Designing a nanobody against an ArsR family regulator

The site on this ArsR family transcriptional regulator from Pseudomonadota posed a mixed chemical problem. Its helices placed charged side chains beside hydrophobic ones, and a glycine-rich loop offered backbone groups that ordinarily need water or a hydrogen-bonding partner. A binder had to suit all of these at once. All structures and binding effects below came from computational prediction, not from experiments.

Target: MSETIRHIVRRAILELLADIGGRHNDAELKLLLQPMGHRVSGREIRADLQQLCDERLVALEAVGGYLIAEITEDGRDCAEGNLVAPGVYRHRVMR

Starting nanobody: QVQLVESGGGLVQAGGSLRLSCAASGYLGNIQLVGWFRQAPGKEREGVAAMIISTGRLLYADSVKGRFTISRDKGKNTVYLQMDSLKPEDTATYYCAALQRIRGNRFTLHWGQGTQVTVSS

This is the structural model for those sequences.
């Protein structure tokens, strides 16, 4: 998966979590990304969630072999285009 | 408890159309997302289409964009999947799903029993 595609997937994760709210595990998020046009492996989504956590855009908790993710306020700002974060796709503001 | 019952599956020739229905009953409070998933034998279940209830945003897998349409009749608690230009690759069991917030920040993903769609060449 190209670096740009990974950045787009991470934005999609934030957009999904902002839309539905709450805490969701990695397996559930993998399923819910598919109707958004993103097919990711379990290894890929866990890495994307960790990257988002490292940037403080999601909170992560490991429970029973799953990663549980919850979007932060910075994550919501990023999903809405009000915050630019490393590794997350952004809309071009010049357009 | 949420119950989801799919209907409308069947056998259809390639290029044909089917309309799936998902009737929901039980306690339907706090449903955040409804959607359609499918599973062919020997393959993983995959998401096909979804609707975010709060915004009405419609989401589609790339493989079905332009051919499938998700819709809802809120008066009947029914979600539909209109499937046009069907291909043999669309052959699968189709499942309705509903994501419900049950308490605090916890969610449950409810599944129907599935309806079979078979597309012959």
């Amino acid at each position: 998966m190209s670096e740009t595609i990974r950045h787009i997937v991470r934005r999609a994760i934030l957009e999904l979590l902002a839309d539905i709210g709450g805490r969701h595990n990695d397996a559930e998020l993998k399923l819910l990304l598919q109707p958004m046009g993103h097919r990711v492996s379990g290894r890929e989504i866990r890495a994307d969630l960790q990257q988002l956590c490292d940037e403080r855009l999601v909170a992560l908790e490991a429970v029973g072999g799953y990663l549980i993710a919850e979007i932060t306020e910075d994550g919501r700002d990023c999903a809405e285009g009000n915050l630019v974060a490393p590794g997350v796709y952004r809309h071009r503001v010049m357009r | 408890q949420v119950q989801l019952v799919e209907s409308g599956g069947g056998l259809v020739q390639a290029g044909g159309s089917l309309r799936l229905s998902c009737a929901a009953s039980g306690y339907l409070g706090n449903i955040q997302l409804v959607g359609w998933f499918r599973q062919a034998p020997g393959k993983e279940r995959e998401g096909v289409a979804a609707m975010i209830i709060s915004t009405g945003r419609l989401l589609y897998a790339d493989s079905v964009k332009g051919r499938f349409t998700i819709s809802r009749d809120k008066g009947k608690n029914t979600v539909y999947l209109q499937m046009d230009s069907l291909k043999p690759e669309d052959t699968a069991t189709y499942y309705c799903a509903a994501l419900q917030r049950i308490r605090g920040n916890r969610f449950t993903l409810h599944w129907g029993q599935g309806t079979q769609v078979t597309v012959s060449s």

Numbering runs sequentially along each chain, without an antibody scheme. At the start, the binder's framework residues E44 and E46 paired with target K30 and R39, while F37 lay against target L31. In CDR2, R57 formed salt bridges with target E15 and D19, and A50 and L59 met target P35. CDR3 followed the target's I20 to H24 loop. Each variant was compared with the template, meaning the best design up to that point. Swaps always name binder residues.

Variant 1. R106→F replaced a CDR3 arginine that had no steady contact with the target. The binder carrying it was predicted to roughly match the template, and the swap was not kept. The phenylalanine found no partner either, suggesting that this position lay outside the working interface. Binder R101 lost its hydrogen bond to the target's I20 backbone.

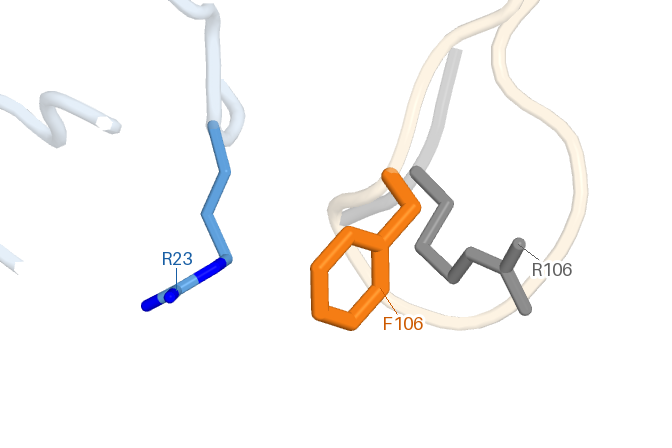
R106→F near target R23, with the old side chain in gray, the new one in orange and target residues in blue. In every panel, a dashed line is a polar contact in that particular model; some don't hold up in repeat predictions, and the text doesn't count them.

Variant 2. F107→H changed a CDR3 ring that rested on target G21, G22 and H24. Once it was introduced, the nanobody became a much tighter binder in the model, and this variant became the template. Histidine still lay against G22 and H24, but also hydrogen-bonded to H24 and the R23 backbone. A ring with polar nitrogens probably suited this loop better than one made only of carbon.

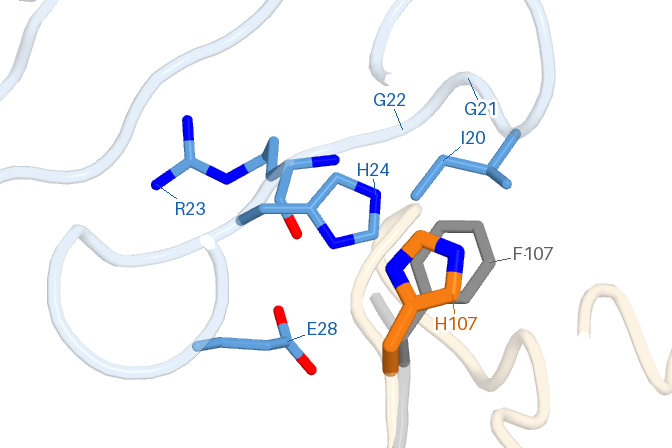
F107→H beside target I20 to H24 and E28.

Variant 3. N105→K and L109→G were paired in CDR3. N105 had touched target G22, shared a backbone hydrogen bond with R23 and hydrogen-bonded to E70; L109 had only grazed target L31. With both introduced, predicted binding was greatly weakened. No reliable pose emerged, so neither swap could be blamed individually.

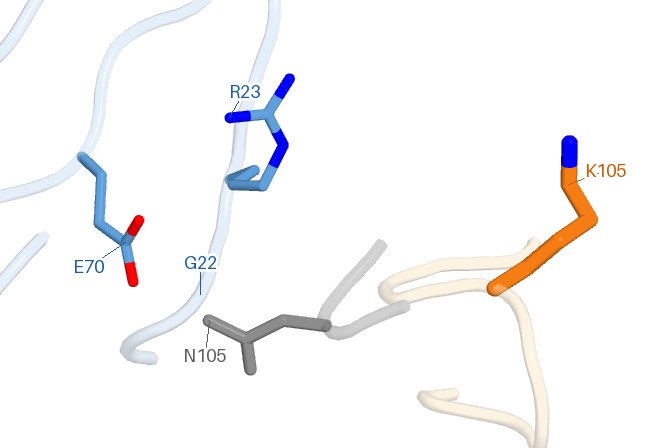
N105→K overlaid on the template's pose, with target G22, R23 and E70.

Variant 4. Q32→N shortened a CDR1 residue lying against target I20, and H107→F removed the histidine bonded to target R23 and H24. This binder was predicted to underperform the template. N32 hydrogen-bonded to the I20 backbone and binder L99 gained packing, but R101 lost its bond to I20, and F107 could only pack against the loop. Losing the histidine's hydrogen bonds was a plausible cause, though it was not isolated here.

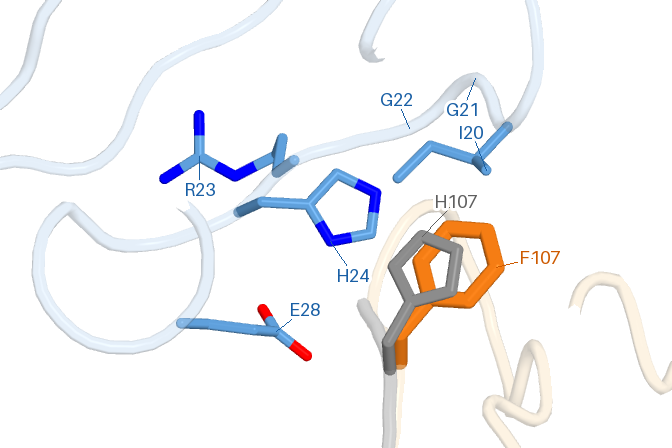
H107→F beside target I20 to H24 and E28.

Variant 5. L109→F enlarged the residue that grazed target L31. With this swap, the nanobody was expected to be a much weaker binder. The model could not place it confidently, leaving no contacts to explain the result.

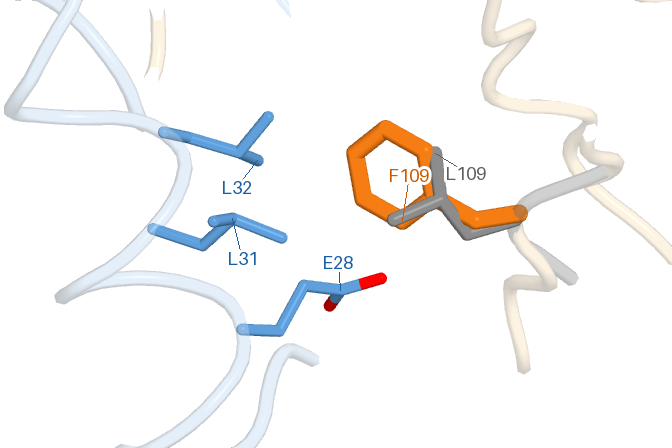
L109→F overlaid on the template's pose, with target E28, L31 and L32.

Variant 6. L33→I, S54→A, R106→K and L109→T came together. L33, in CDR1, had packed against target L32, while the others had only brushed target D19, R23 and L31, respectively. When they were introduced, computed binding fell sharply, with no dependable pose. Even chemically modest swaps could be costly in combination, although the cause stayed unresolved.

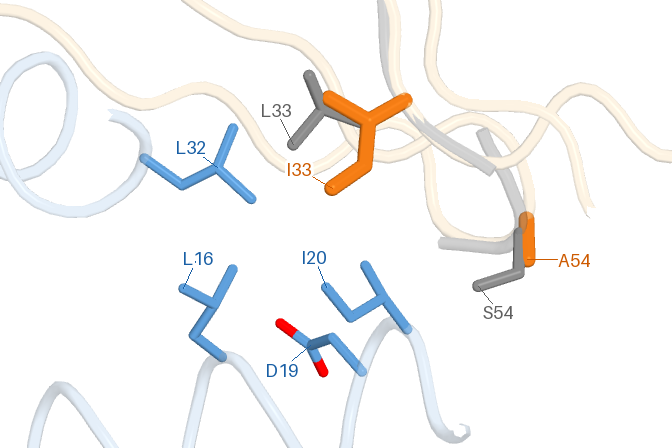
L33→I and S54→A overlaid on the template's pose, with target L16, D19, I20 and L32.

Variant 7. N105→Y replaced the asparagine that met target G22, R23 and E70. The resulting binder was predicted to fall far short of the template and had no credible pose. A bulky ring probably could not reproduce the small amide's fit between the loop and E70.

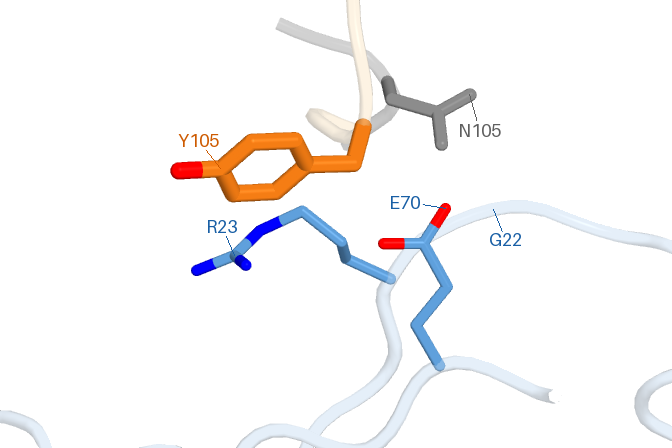
N105→Y overlaid on the template's pose, with target G22, R23 and E70.

Variant 8. L99→A trimmed a CDR3 leucine lightly touching target I20, H24, E28 and L32, while N105→F removed the amide bonded to target E70. Together they made a much weaker binder in the prediction, again without a settled pose. This agreed with the tyrosine result at 105, but the smaller residue at 99 may have contributed.

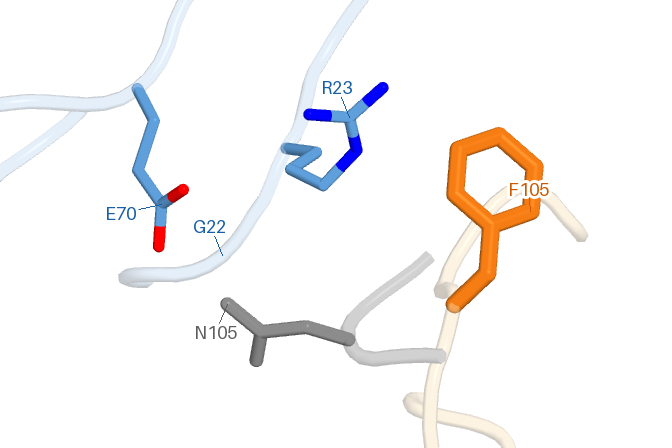
N105→F overlaid on the template's pose, with target G22, R23 and E70.

Variant 9. G29→P changed a CDR1 residue with no steady target contact, and S54→R lengthened a CDR2 residue that brushed target D19. When both were introduced, predicted binding improved, and the variant became the template. R54 hydrogen-bonded to the D19 backbone, placing positive charge near an acidic patch. P29 made no steady contact but may have stiffened CDR1, so the credit could not be divided.

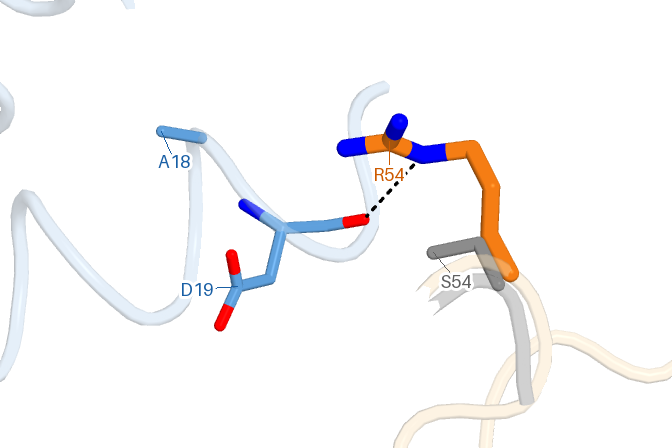
S54→R beside target A18 and D19.

Variant 10. L109→F was tried on the new template, where the leucine still only grazed target L31. This binder was predicted to bind less well than the template. It had a defined pose this time, with F109 against target L31 and L32, and binder H107 hydrogen-bonded to H24. The added contacts did not explain the decline.

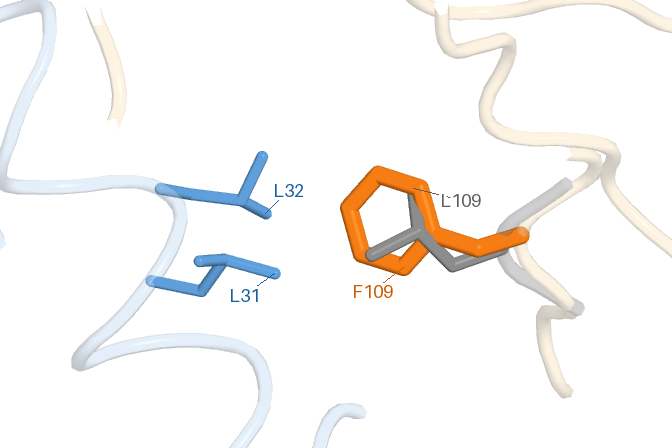
L109→F beside target L31 and L32.

Variant 11. A50→L, I52→K, L99→N and H107→S altered CDR2 and CDR3. A50 had touched target P35, I52 had covered D19 and I20, L99 had made glancing contacts, and H107 had held the G22 to H24 stretch. The nanobody became a far weaker binder in the model. L50 reached target L32, K52 paired with D19, and N99 and S107 hydrogen-bonded to the loop. However, binder Q32, L33 and R54 lost their contacts with I20, L32 and D19, respectively. The new polar bonds apparently did not make up for the disturbed fit.

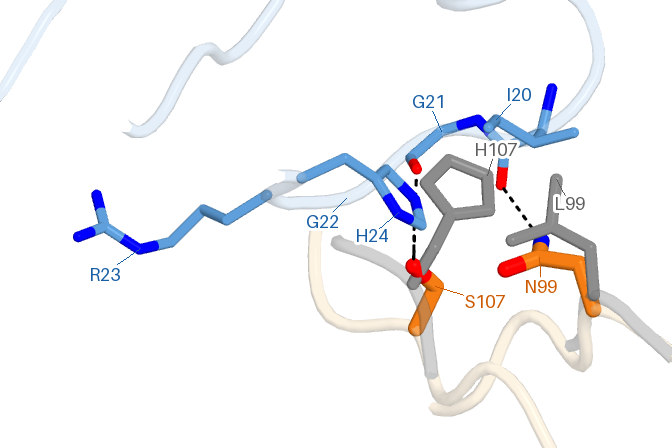
H107→S and L99→N with target I20 to H24, the template overlaid on the variant's pose.

Variant 12. Q32→G, I52→V, R101→Q and L109→K were combined. Q32, I52 and R101 had all contacted target I20, I52 also met D19, and L109 had grazed L31. Predicted binding was greatly weakened, and no trustworthy pose remained. Shortening several residues around I20 may have undermined that patch, though the new lysine could also have mattered.

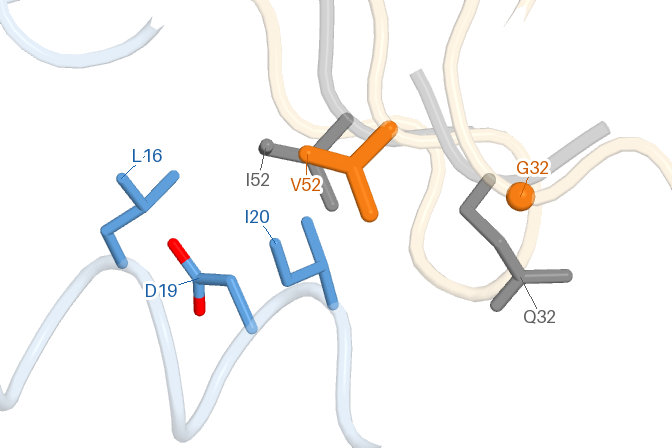
I52→V and Q32→G near target L16, D19 and I20.

Variant 13. L28→I, Q32→A, R106→N and L109→F came together. L28, in CDR1, had no steady contact, Q32 lay against target I20, and R106 and L109 brushed target R23 and L31. This binder was predicted to outperform the template and replaced it. A32 still met I20, F109 now rested on E28 and L32, and neither I28 nor N106 held a steady contact. Binder L99, R101 and N105 gained packing along the loop, while H107 left G22 and R54 traded its backbone bond for a salt bridge with D19. Since L109→F alone had twice lowered predicted binding, its effect probably depended on the accompanying swaps.

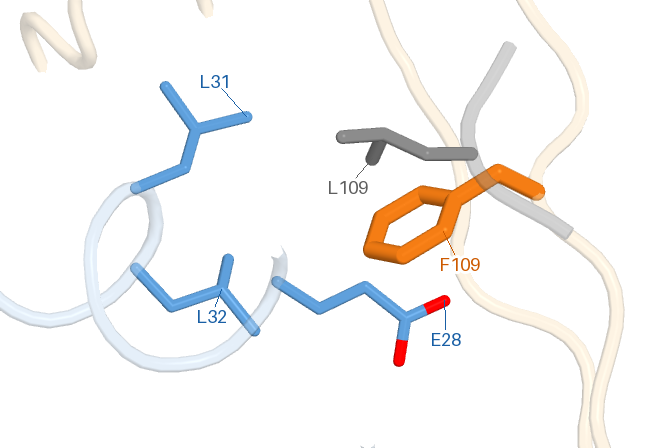
L109→F beside target E28, L31 and L32.

Variant 14. N105→K, now alone, replaced the asparagine engaging target G22, R23 and E70. Once it was introduced, the nanobody was modelled as a much weaker binder. K105 only skimmed R23 and formed no salt bridge with E70. Binder R54 and N106 found new contacts, but A50 lost target P35 and R57 lost E15. Asparagine's size and hydrogen-bond geometry seemed to matter more than an opposite charge.

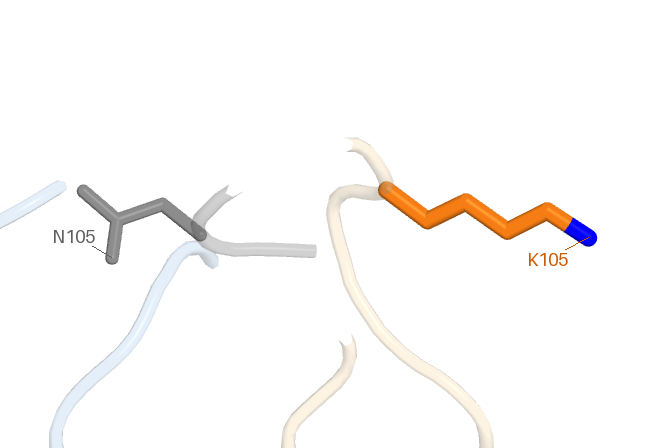
N105→K with the template overlaid on the variant's pose, and no target residue close enough to draw.

Variant 15. L33→Y and I52→Q replaced aliphatic residues, the first against target I20 and L32, the second against D19. Computed binding dropped steeply, and the complex could not be confidently placed. Added bulk at 33 or polarity at 52 may have disrupted the packing.

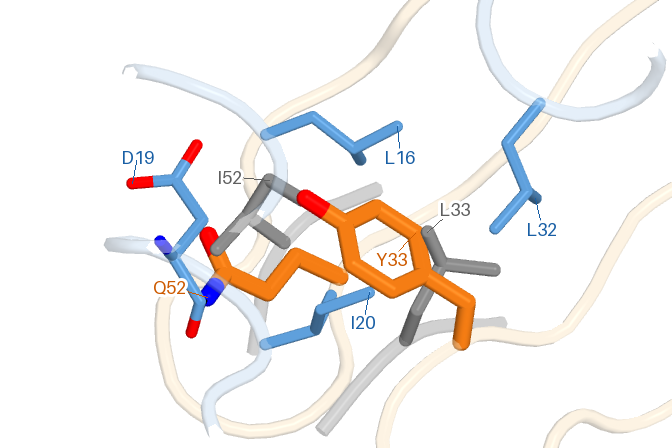
L33→Y and I52→Q near target L16, D19, I20 and L32.

Variant 16. I52→Y enlarged the residue resting on target D19. The binder carrying it was predicted to underperform the template by a wide margin. Y52 touched L16, D19 and I20, and binder L99 also reached I20. These broader contacts did not account for the loss, though the ring may have crowded the helix.

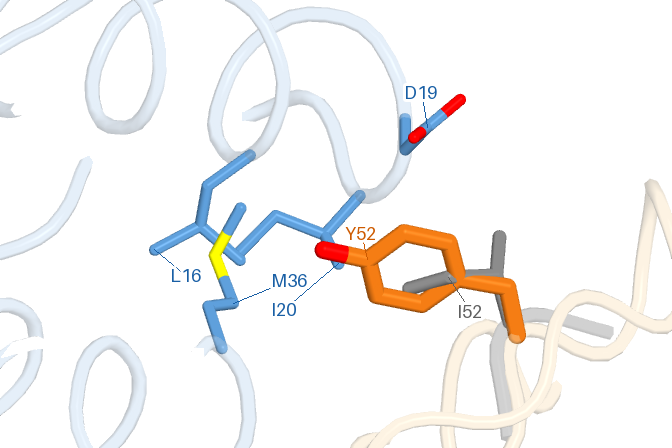
I52→Y near target L16, D19, I20 and M36.

Variant 17. L99→K put a charge in place of the leucine lying against target H24. The nanobody became a far weaker binder in the prediction, with no reliable pose. Although target E28 was nearby, burying a lysine near I20 and L32 was probably too costly.

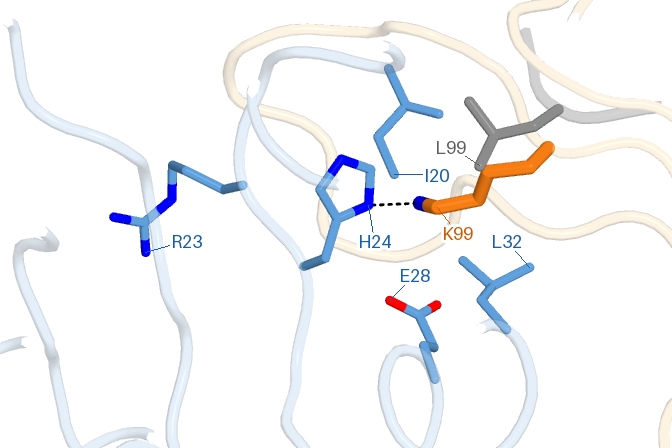
L99→K near target I20, R23, H24, E28 and L32.

Variant 18. R54→K changed an arginine paired with target D19, and L99→T shortened the leucine on target H24. With both introduced, expected binding was greatly weakened. K54 barely reached A18 and D19, and T99 barely reached H24. Binder R57 also lost target E15, R101 its bond to I20, and N105 its packing on G22. Either shorter side chain could have loosened the interface.

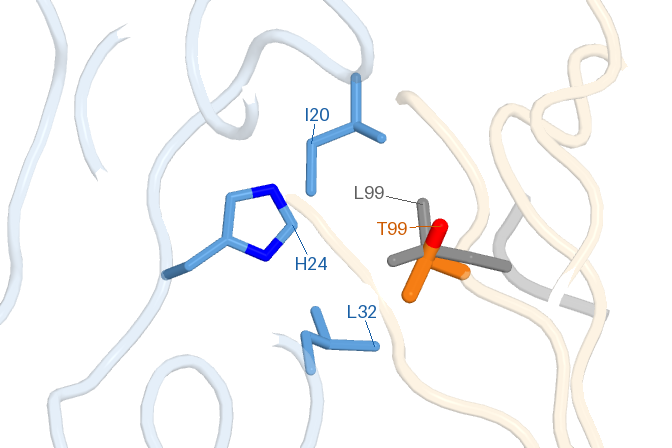
L99→T near target I20, H24 and L32.

Variant 19. R57→K replaced the arginine bridging target E15 and D19, and F109→K replaced the ring on target E28 and L32. This binder was predicted to fall well below the template. K57 kept only D19, while K109 paired with E28 but left L32. Binder H107 regained G22 but lost its hydrogen bond to E28, and R101 left G21. Lysine plausibly lacked both arginine's breadth and phenylalanine's hydrophobic surface, though the swaps were not separated.

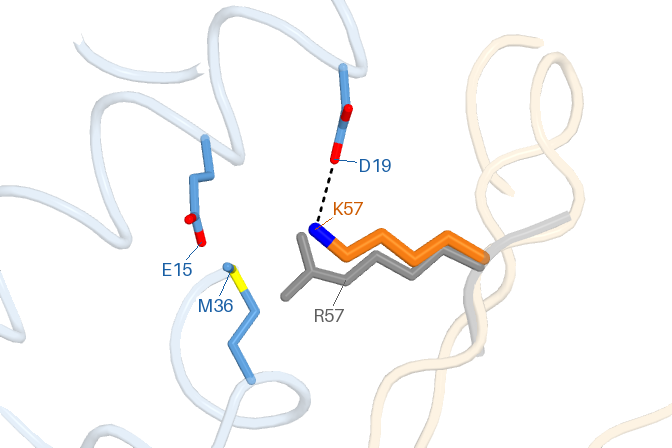
R57→K near target E15, D19 and M36.

The best design was variant 13, predicted to bind far better than the start, with a confidently modelled interface. It carried L28→I, G29→P, Q32→A, S54→R, R106→N, F107→H and L109→F.

Final nanobody: QVQLVESGGGLVQAGGSLRLSCAASGYIPNIALVGWFRQAPGKEREGVAAMIIRTGRLLYADSVKGRFTISRDKGKNTVYLQMDSLKPEDTATYYCAALQRIRGNNHTFHWGQGTQVTVSS

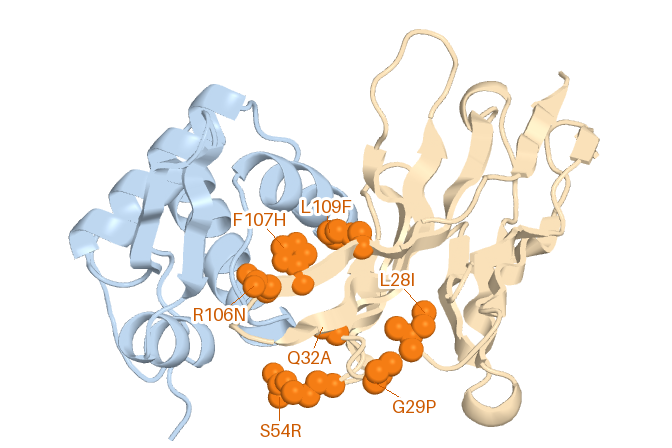
The whole final complex, with the target in pale blue, the binder in pale orange and side chains that differ from the start as orange spheres.

For this target, the predictions favored compact polar residues along the glycine-rich loop: binder H107, the clearest single gain, bonding to the R23 backbone and E28, and N105 bonding to R23 and E70. R101 held the I20 backbone. At the acidic E15 and D19 patch they favored arginines at binder 54 and 57, although lysine was only tried alongside other swaps. Aliphatic L33, I52 and L99 supplied packing around target D19, I20, H24 and L32, with F109 favored only in its final context. Framework contacts with target K30, L31, Q34, P35 and R39 persisted but were never varied. The predictions argued against large rings at 52 and 105, against lysine at 99 and 105, and against assuming that more contacts meant tighter binding.